# Designing a minibinder against an S1 motif domain-containing protein

The target was a eukaryotic S1 motif domain-containing protein.

Target sequence: MNTKNIVTPGQRLGFAQDYVAGPGTYVRGNLLYASVVGMKRVSKQTAEGETLVLTVSREKQQSAIPEVCSLITGKVIRITPKEAVVSIMVVDNSPCKEDFQGIIRQQDVRATERDKVKIHESFRPGDIIRAEVISLGDARSYYLSTAKNELGVIYAQSIEGAAMIPISWQEMQCTKTKAIELRKCAKPF

Starting minibinder: SSSSSESEEILEKLQEAARNLEKLLKELERMASSGEGGSDAIEIAAAINKAYFEIFKLAQEYMKS

Predicted complex (target, then binder):
């Protein structure tokens, strides 16, 4: 337990010019205050931006909440030609209790040849993936990236329903039939 | 041949590791839906990452065999 970051309602947290007020905080005048008892946390609003968000969450709430730069593990629940929708299960090695979803856009699948990415050749419904949160979307979704080599599919079943193994960065092989299916595979070094 | 036997042994280890990863993923989903977090869930989430590292390592050995 990190008691140095625990704050109480009405506690002054910082200046409004330095932080965007996130969940569990409010602005009054030029200052941010805690609105609940909880853990104070500073995070980025987007991966490439400089804007900082200050949040307070309840200490006893055990589920993790996704934030920018978090590493997530999730299940692909559906795909379209432009994106994969992911149900988030784990955030930074902590289980995610809430029904948070993320979106991997075509341009965020891999770092190279992004215009040649086909979502159908990267992910399938049922796949388990590791990804990074690159921005906070609206209240219902997060934008995810598998562009880093260590991110991507970590578990998939073949069309026959058998487990597959990664044999390259873009290929998985069914352990039953030896057939090859395309996936963007995670390479954990 | 001994090369074929070695590849079959690695494939069997891969299949067992894949079943272990699937078991861990099912347990994590169960804990998430029931609201049970805590240190047990954190340990299972960490075990999932470690299990995939092992699968990837075995897959590399399989491809070389």
């Amino acid at each position: 337990m990190n008691t140095k970051n625990i704050v109480t309602p009405g506690q002054r947290l910082g200046f409004a010019q330095d932080y965007v007020a996130g969940p569990g905080t409010y602005v009054r005048g030029n200052l941010l205050y805690a609105s609940v008892v909880g853990m104070k946390r500073v995070s980025k609003q987007t991966a490439e931006g400089e804007t900082l968000v200050l949040t307070v969450s309840r200490e006893k709430q055990q589920s993790a909440i996704p934030e920018v730069c978090s590493l997530i593990t999730g299940k692909v629940i559906r795909i379209t030609p432009k994106e994969a929708v992911v149900s988030i299960m784990v955030v930074d090695n902590s289980p995610c209790k809430e029904d948070f979803q993320g979106i991997i856009r075509q341009q965020d699948v891999r770092a190279t040849e992004r215009d040649k990415v086909k979502i159908h050749e990267s992910f399938r419904p049922g796949d388990i993936i590791r990804a990074e949160v690159i921005s906070l979307g609206d209240a219902r979704s997060y934008y995810l990236s598998t562009a880093k080599n260590e991110l991507g599919v970590i578990y998939a079943q073949s069309i026959e329903g058998a487990a597959m193994i990664p044999i390259s960065w873009q290929e998985m092989q069914c352990t039953k039939t030896k057939a090859i299916e395309l996936r963007k595979c995670a390479k954990p070094f | 041949s001994s090369s074929s036997s070695e590849s079959e042994e690695i494939l069997e280890k891969l299949q067992e590791a894949a079943r272990n990863l699937e078991k861990l993923l099912k347990e994590l989903e169960r804990m998430a839906s029931s609201g049970e977090g805590g240190s047990d869930a954190i340990e299972i989430a960490a075990a999932i990452n470690k299990a995939y590292f092992e699968i990837f390592k075995l897959a590399q050995e399989y491809m070389k065999s």

All structures and binding outcomes described here were predicted by computation, and none was measured in an assay.

## Along the two helices

Trial 1 swapped L to F at position 28 and G to Y at position 35. For binding, the pair was predicted to be detrimental. In helix 1, L28 had rested on the target's M89 and V90, while G35, in the binder's loop, had grazed target K97. The variant had no reliable pose, so neither larger side chain could be singled out.

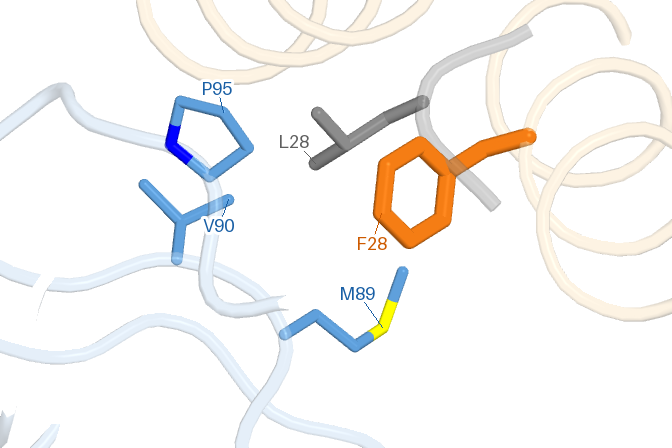
L to F at position 28 beside target M89, V90 and P95, with the old side chain gray, the new one orange and target residues blue. Only one of the repeated predictions is pictured each time, with dashes for its possible hydrogen bonds; the text goes by what most predictions agree on, which may be fewer bonds.

Trial 2 combined L to E at position 28 with F to A at position 56. All told, the variant was predicted to bind more weakly. It put a charge where leucine had met nonpolar side chains and removed a helix 2 ring that had lain against target P166, K187 and P188. Either change could have hurt, but no dependable pose emerged.

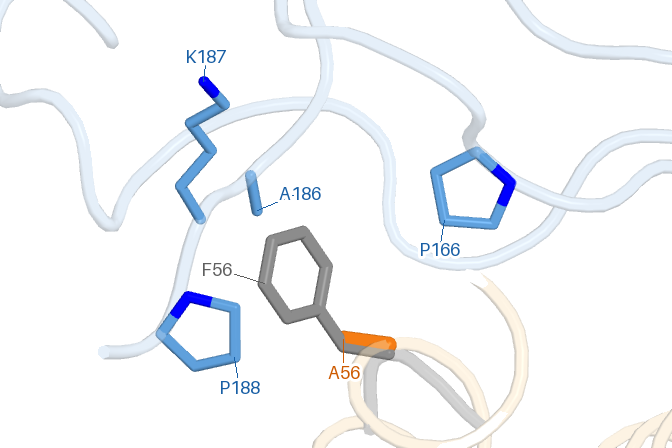
F to A at position 56, overlaid on the earlier pose, with target P166, A186, K187 and P188.

Trial 3 swapped E to L at position 29, A to R at 45, Y to I at 52 and A to S at 59. The variant was a worse predicted binder than the working design. E29 had formed a salt bridge with target K75, and Y52 had hydrogen-bonded to the target backbone at V153 and A186. Neither replacement could do the same, though the uncertain pose left the cause open.

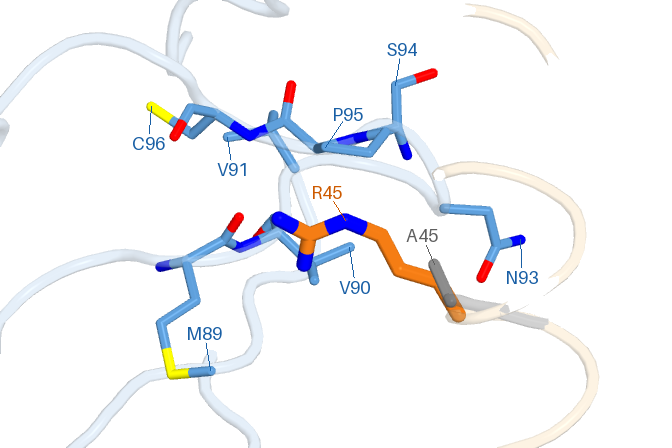
A to R at position 45, overlaid on the earlier pose, near target V90, N93 and P95.

Trial 4 swapped L to R at position 21. Given this swap, the binder was expected to bind worse. L21 had lain against target Y155, and the variant could not be placed with confidence, suggesting that this spot suited a nonpolar side chain better than a long, charged one. The starting sequence remained the working design.

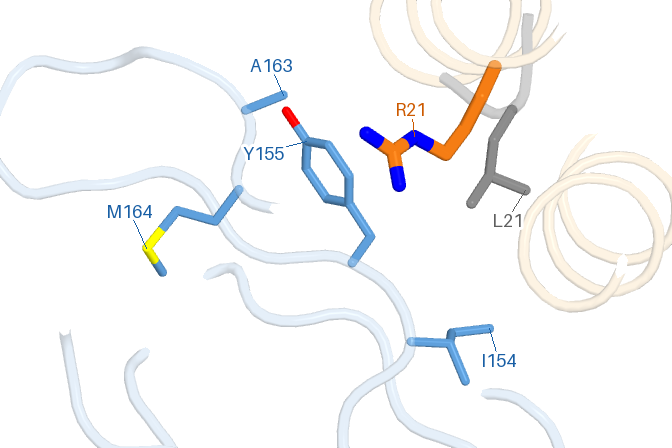
L to R at position 21, with target I154, Y155, A163 and M164.

## Around the target's P166 and P188

Trial 5 swapped F to W at position 56. As far as modelled binding went, the swap was beneficial, and it was kept. Tryptophan retained the contacts with target P166, K187 and P188, reached S168, A186 and F189, and hydrogen-bonded to the A186 backbone. Its broader ring and NH donor, which phenylalanine lacks, apparently outweighed some packing lost elsewhere.

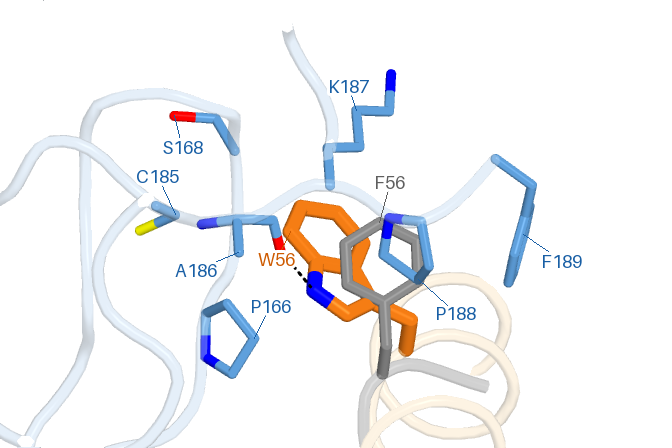
F to W at position 56, among target P166, S168, A186, K187, P188 and F189.

Trial 6 swapped L to R at position 14. The variant was computed to bind more weakly and was dropped. Arginine still touched target I165, as leucine had, and added a hydrogen bond to the target's P166 backbone, but binder M63 lost its contact with target I167. The bond may not have repaid that loss and the placing of a charge against nonpolar residues.

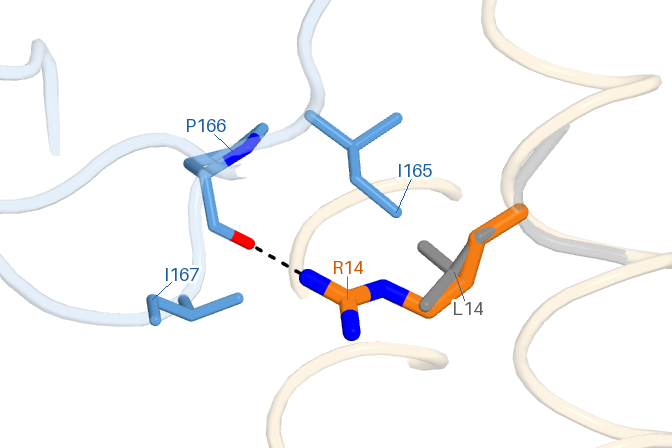
L to R at position 14, with the old binder overlaid on the new pose, beside target I165, P166 and I167.

Trial 7 swapped M to R at position 63. This made a far worse predicted binder than the working design. Methionine, near the end of helix 2, had packed against target I167, which arginine only skimmed. Binder Y52 also lost touch with target P166. The exchange of a hydrophobic contact for a charge probably loosened this end of the interface.

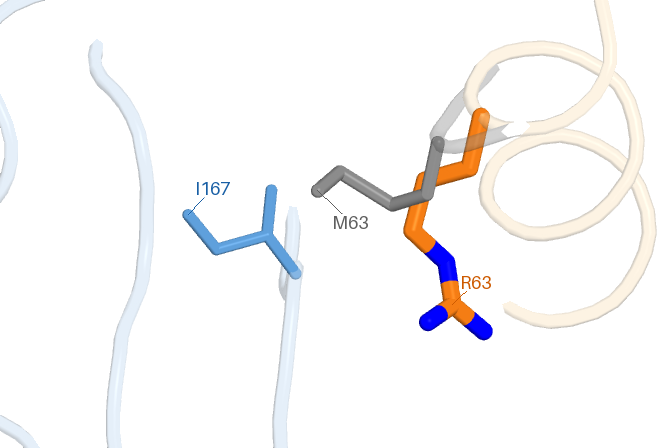
M to R at position 63, beside target I167.

Trial 8 swapped F to V at position 53. With valine there, the binder was expected to bind better, and the swap was carried forward. Both side chains touched target P188 and F189, but binder Y52 now regained a contact with P188. The smaller residue may have let its neighbor settle closer.

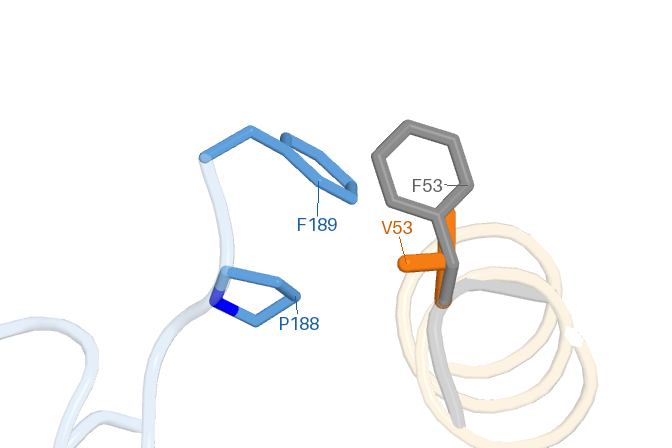
F to V at position 53, against target P188 and F189.

## The middle of the interface and the start of helix 2

Trial 9 swapped G to N at position 38. For binding, the swap was predicted to be neutral, and it was not kept. At this position, early in helix 2, neither residue made a lasting contact with the target.

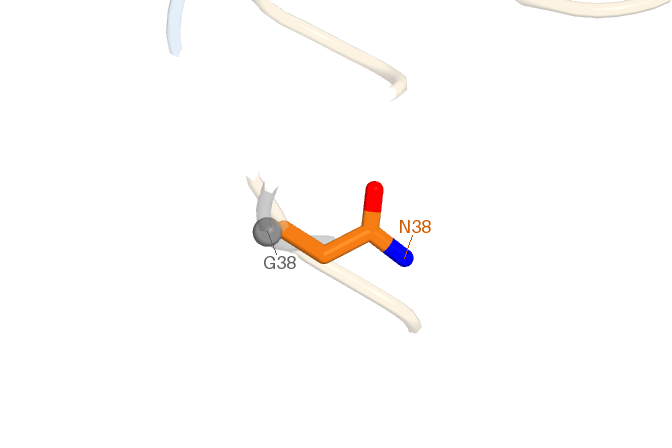
G to N at position 38, with no target residue near enough to draw.

Trial 10 swapped Y to L at position 52. Overall, the variant was predicted to bind far more weakly. Tyrosine had touched target I154, P166, A186 and P188 and hydrogen-bonded to the target backbone. Leucine, shorter and without a hydroxyl, met only target T73 and I154. The pose shifted, and binder L25 and L28 lost contact with target Y155 and V90, respectively. In this design, tyrosine seemed to hold the helices in place.

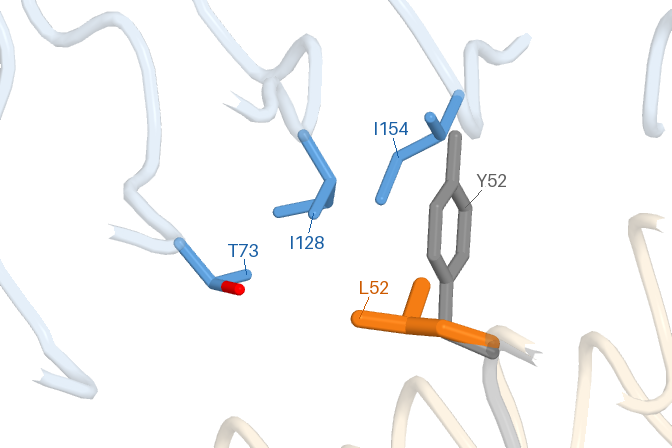
Y to L at position 52, with the old binder overlaid on the new pose, near target T73, I128 and I154.

Trial 11 paired A to L at position 18 with A to N at position 45. The variant was a better predicted binder and became the working design. Where A18 had scarcely reached the target, leucine packed against its A163, M164 and I165. N45 turned a simple contact with target N93 into a hydrogen bond, although binder Q15 lost its bond to the backbone of target T175. Both swaps suited their surroundings, and their contributions could not be separated.

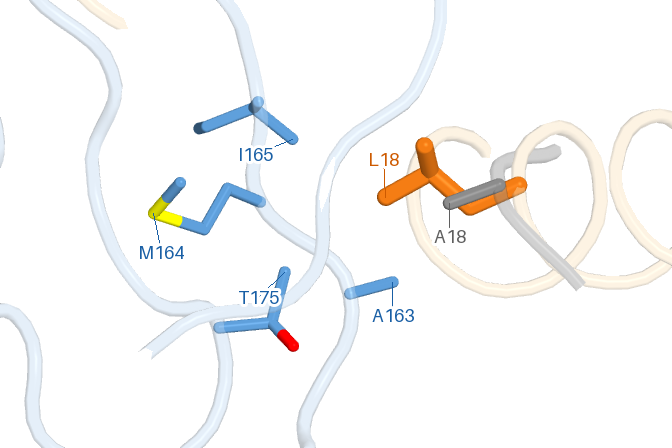
A to L at position 18, with target A163, M164, I165 and T175.

Trial 12 swapped L to S at position 21, G to Q at 35, Y to R at 52 and I to L at 55. Given these swaps, the binder was expected to bind far worse. Serine gave up the contact with target Y155. R52 kept a hydrogen bond to target A186 but brought its positive charge close to target R130. Both were plausible causes, while contacts at binder positions 35 and 55 were unchanged.

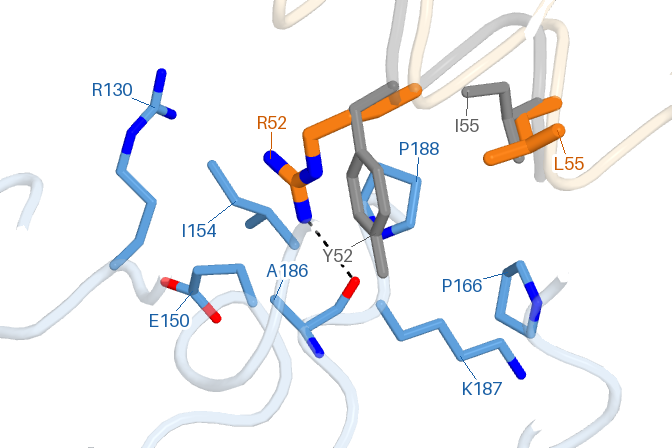
Y to R at position 52 and I to L at position 55, near target R130, I154, P166 and A186.

Trial 13 tried G to N at position 38 on the updated working design. The predicted effect on binding was neutral, and glycine stayed. Asparagine now brushed target P95, evidently too lightly to matter.

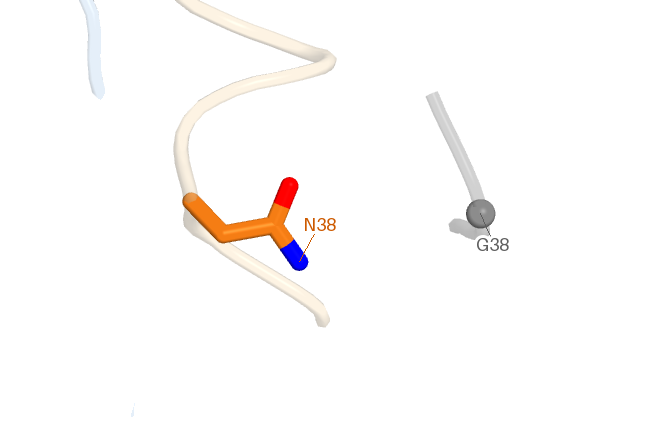
G to N at position 38, with the old binder overlaid on the new pose and no target residue near enough to draw.

Trial 14 swapped L to S at position 21, I to L at 48, K to P at 57 and Q to L at 60. All told, the variant was computed to bind far more weakly. L48 packed more closely on target I154, but S21 hardly reached target Y155, and binder positions 57 and 60 both lost contact with target F189. Proline, lacking a backbone NH, may also have disrupted helix 2.

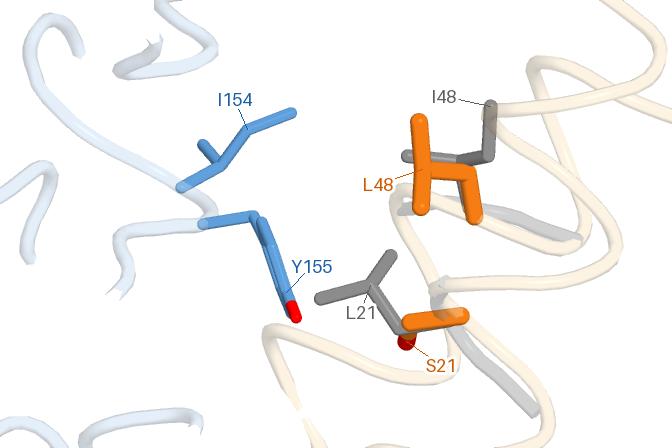
L to S at position 21 and I to L at position 48, with the old binder overlaid on the new pose, beside target I154 and Y155.

Trial 15 swapped S to R at position 33, A to V at 41, I to K at 42 and Y to L at 52. The variant was a better predicted binder than the working design and replaced it. A41 had touched only target P95, whereas valine also reached V90, N93 and S94. K42 kept a contact with target N93, R33 made no steady contact, and binder N45 gained a hydrogen bond to the backbone of target D92.

L52 again lacked tyrosine's hydrogen bonds and touched only target I154. A firmer hold on the target's D92 to P95 loop, perhaps helped by the swaps kept from trial 11, may have made tyrosine dispensable. Leucine itself was not shown to help.

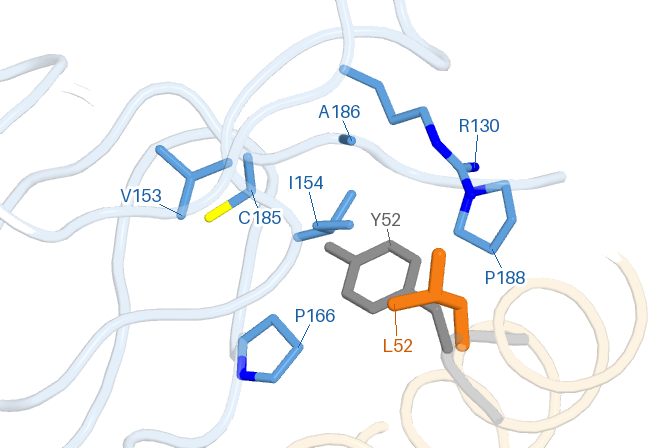
Y to L at position 52, with target R130, V153, I154, P166 and A186.

## The edge near the target's Q173 and K178

Trial 16 swapped M to L at position 31 and Y to W at position 62. With both, the binder was expected to bind about as before, and neither was kept. Position 31 stayed at the fringe of the interface. Tryptophan packed against target I165, Q173 and K178, where tyrosine had only grazed the latter two, but the added contact brought no evident gain.

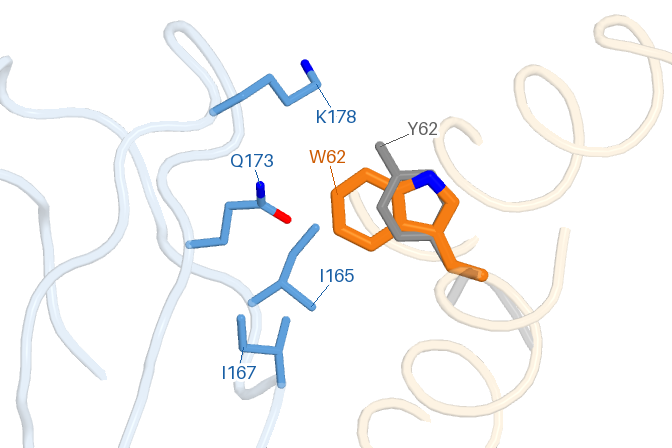
Y to W at position 62, with the old binder overlaid on the new pose, near target I165, Q173 and K178.

Trial 17 paired L to M at position 11 with Y to W at position 62. As far as predicted binding went, the pair was neutral, and the working design stood. M11 reached target T175, where leucine had only skirted I165 and K178. W62 packed on target I165 and K178 and hydrogen-bonded to Q173. These contacts did not explain the lack of improvement.

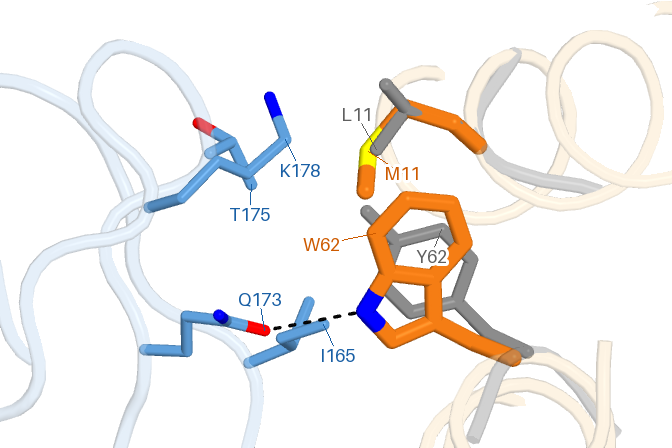
Y to W at position 62 and L to M at position 11, with the old binder overlaid on the new pose, near target I165, Q173, T175 and K178.

## What the target favored

The best design came from trial 15 and also carried the swaps from trials 5, 8 and 11. It was predicted to bind far better than the starting design, with a confidently modelled interface.

Final minibinder: SSSSSESEEILEKLQEALRNLEKLLKELERMARSGEGGSDVKEINAAINKALVEIWKLAQEYMKS

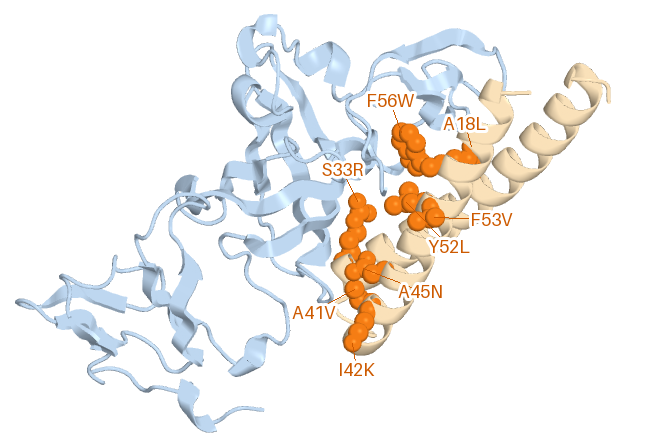
The final complex, with the target pale blue, the binder pale orange and side chains that differ from the start as orange spheres.

The predictions favored a largely nonpolar face on helix 1, with leucines at 14, 18, 21, 25 and 28 covering target I165, M164, Y155, I128 and V90, and E29 pairing with target K75. On helix 2, the clearest preferences were for a broad, hydrogen-bonding tryptophan at 56, a compact valine at 53 against target P188 and F189, and methionine over arginine at 63 against target I167. In the best design, V41 and N45 supplied packing and hydrogen bonds at the target loop around N93, and N49 bonded to target R130.

The predictions argued against arginine at the nonpolar contacts made by binder positions 14, 21 and 63. Less directly, they disfavored serine at 21, positive charge beside target R130 and proline within helix 2. Position 52 depended on context: replacing tyrosine with leucine was very costly alone, yet acceptable in a design with more contacts around target N93. Asparagine at 38 and extra bulk at 62 offered no predicted advantage.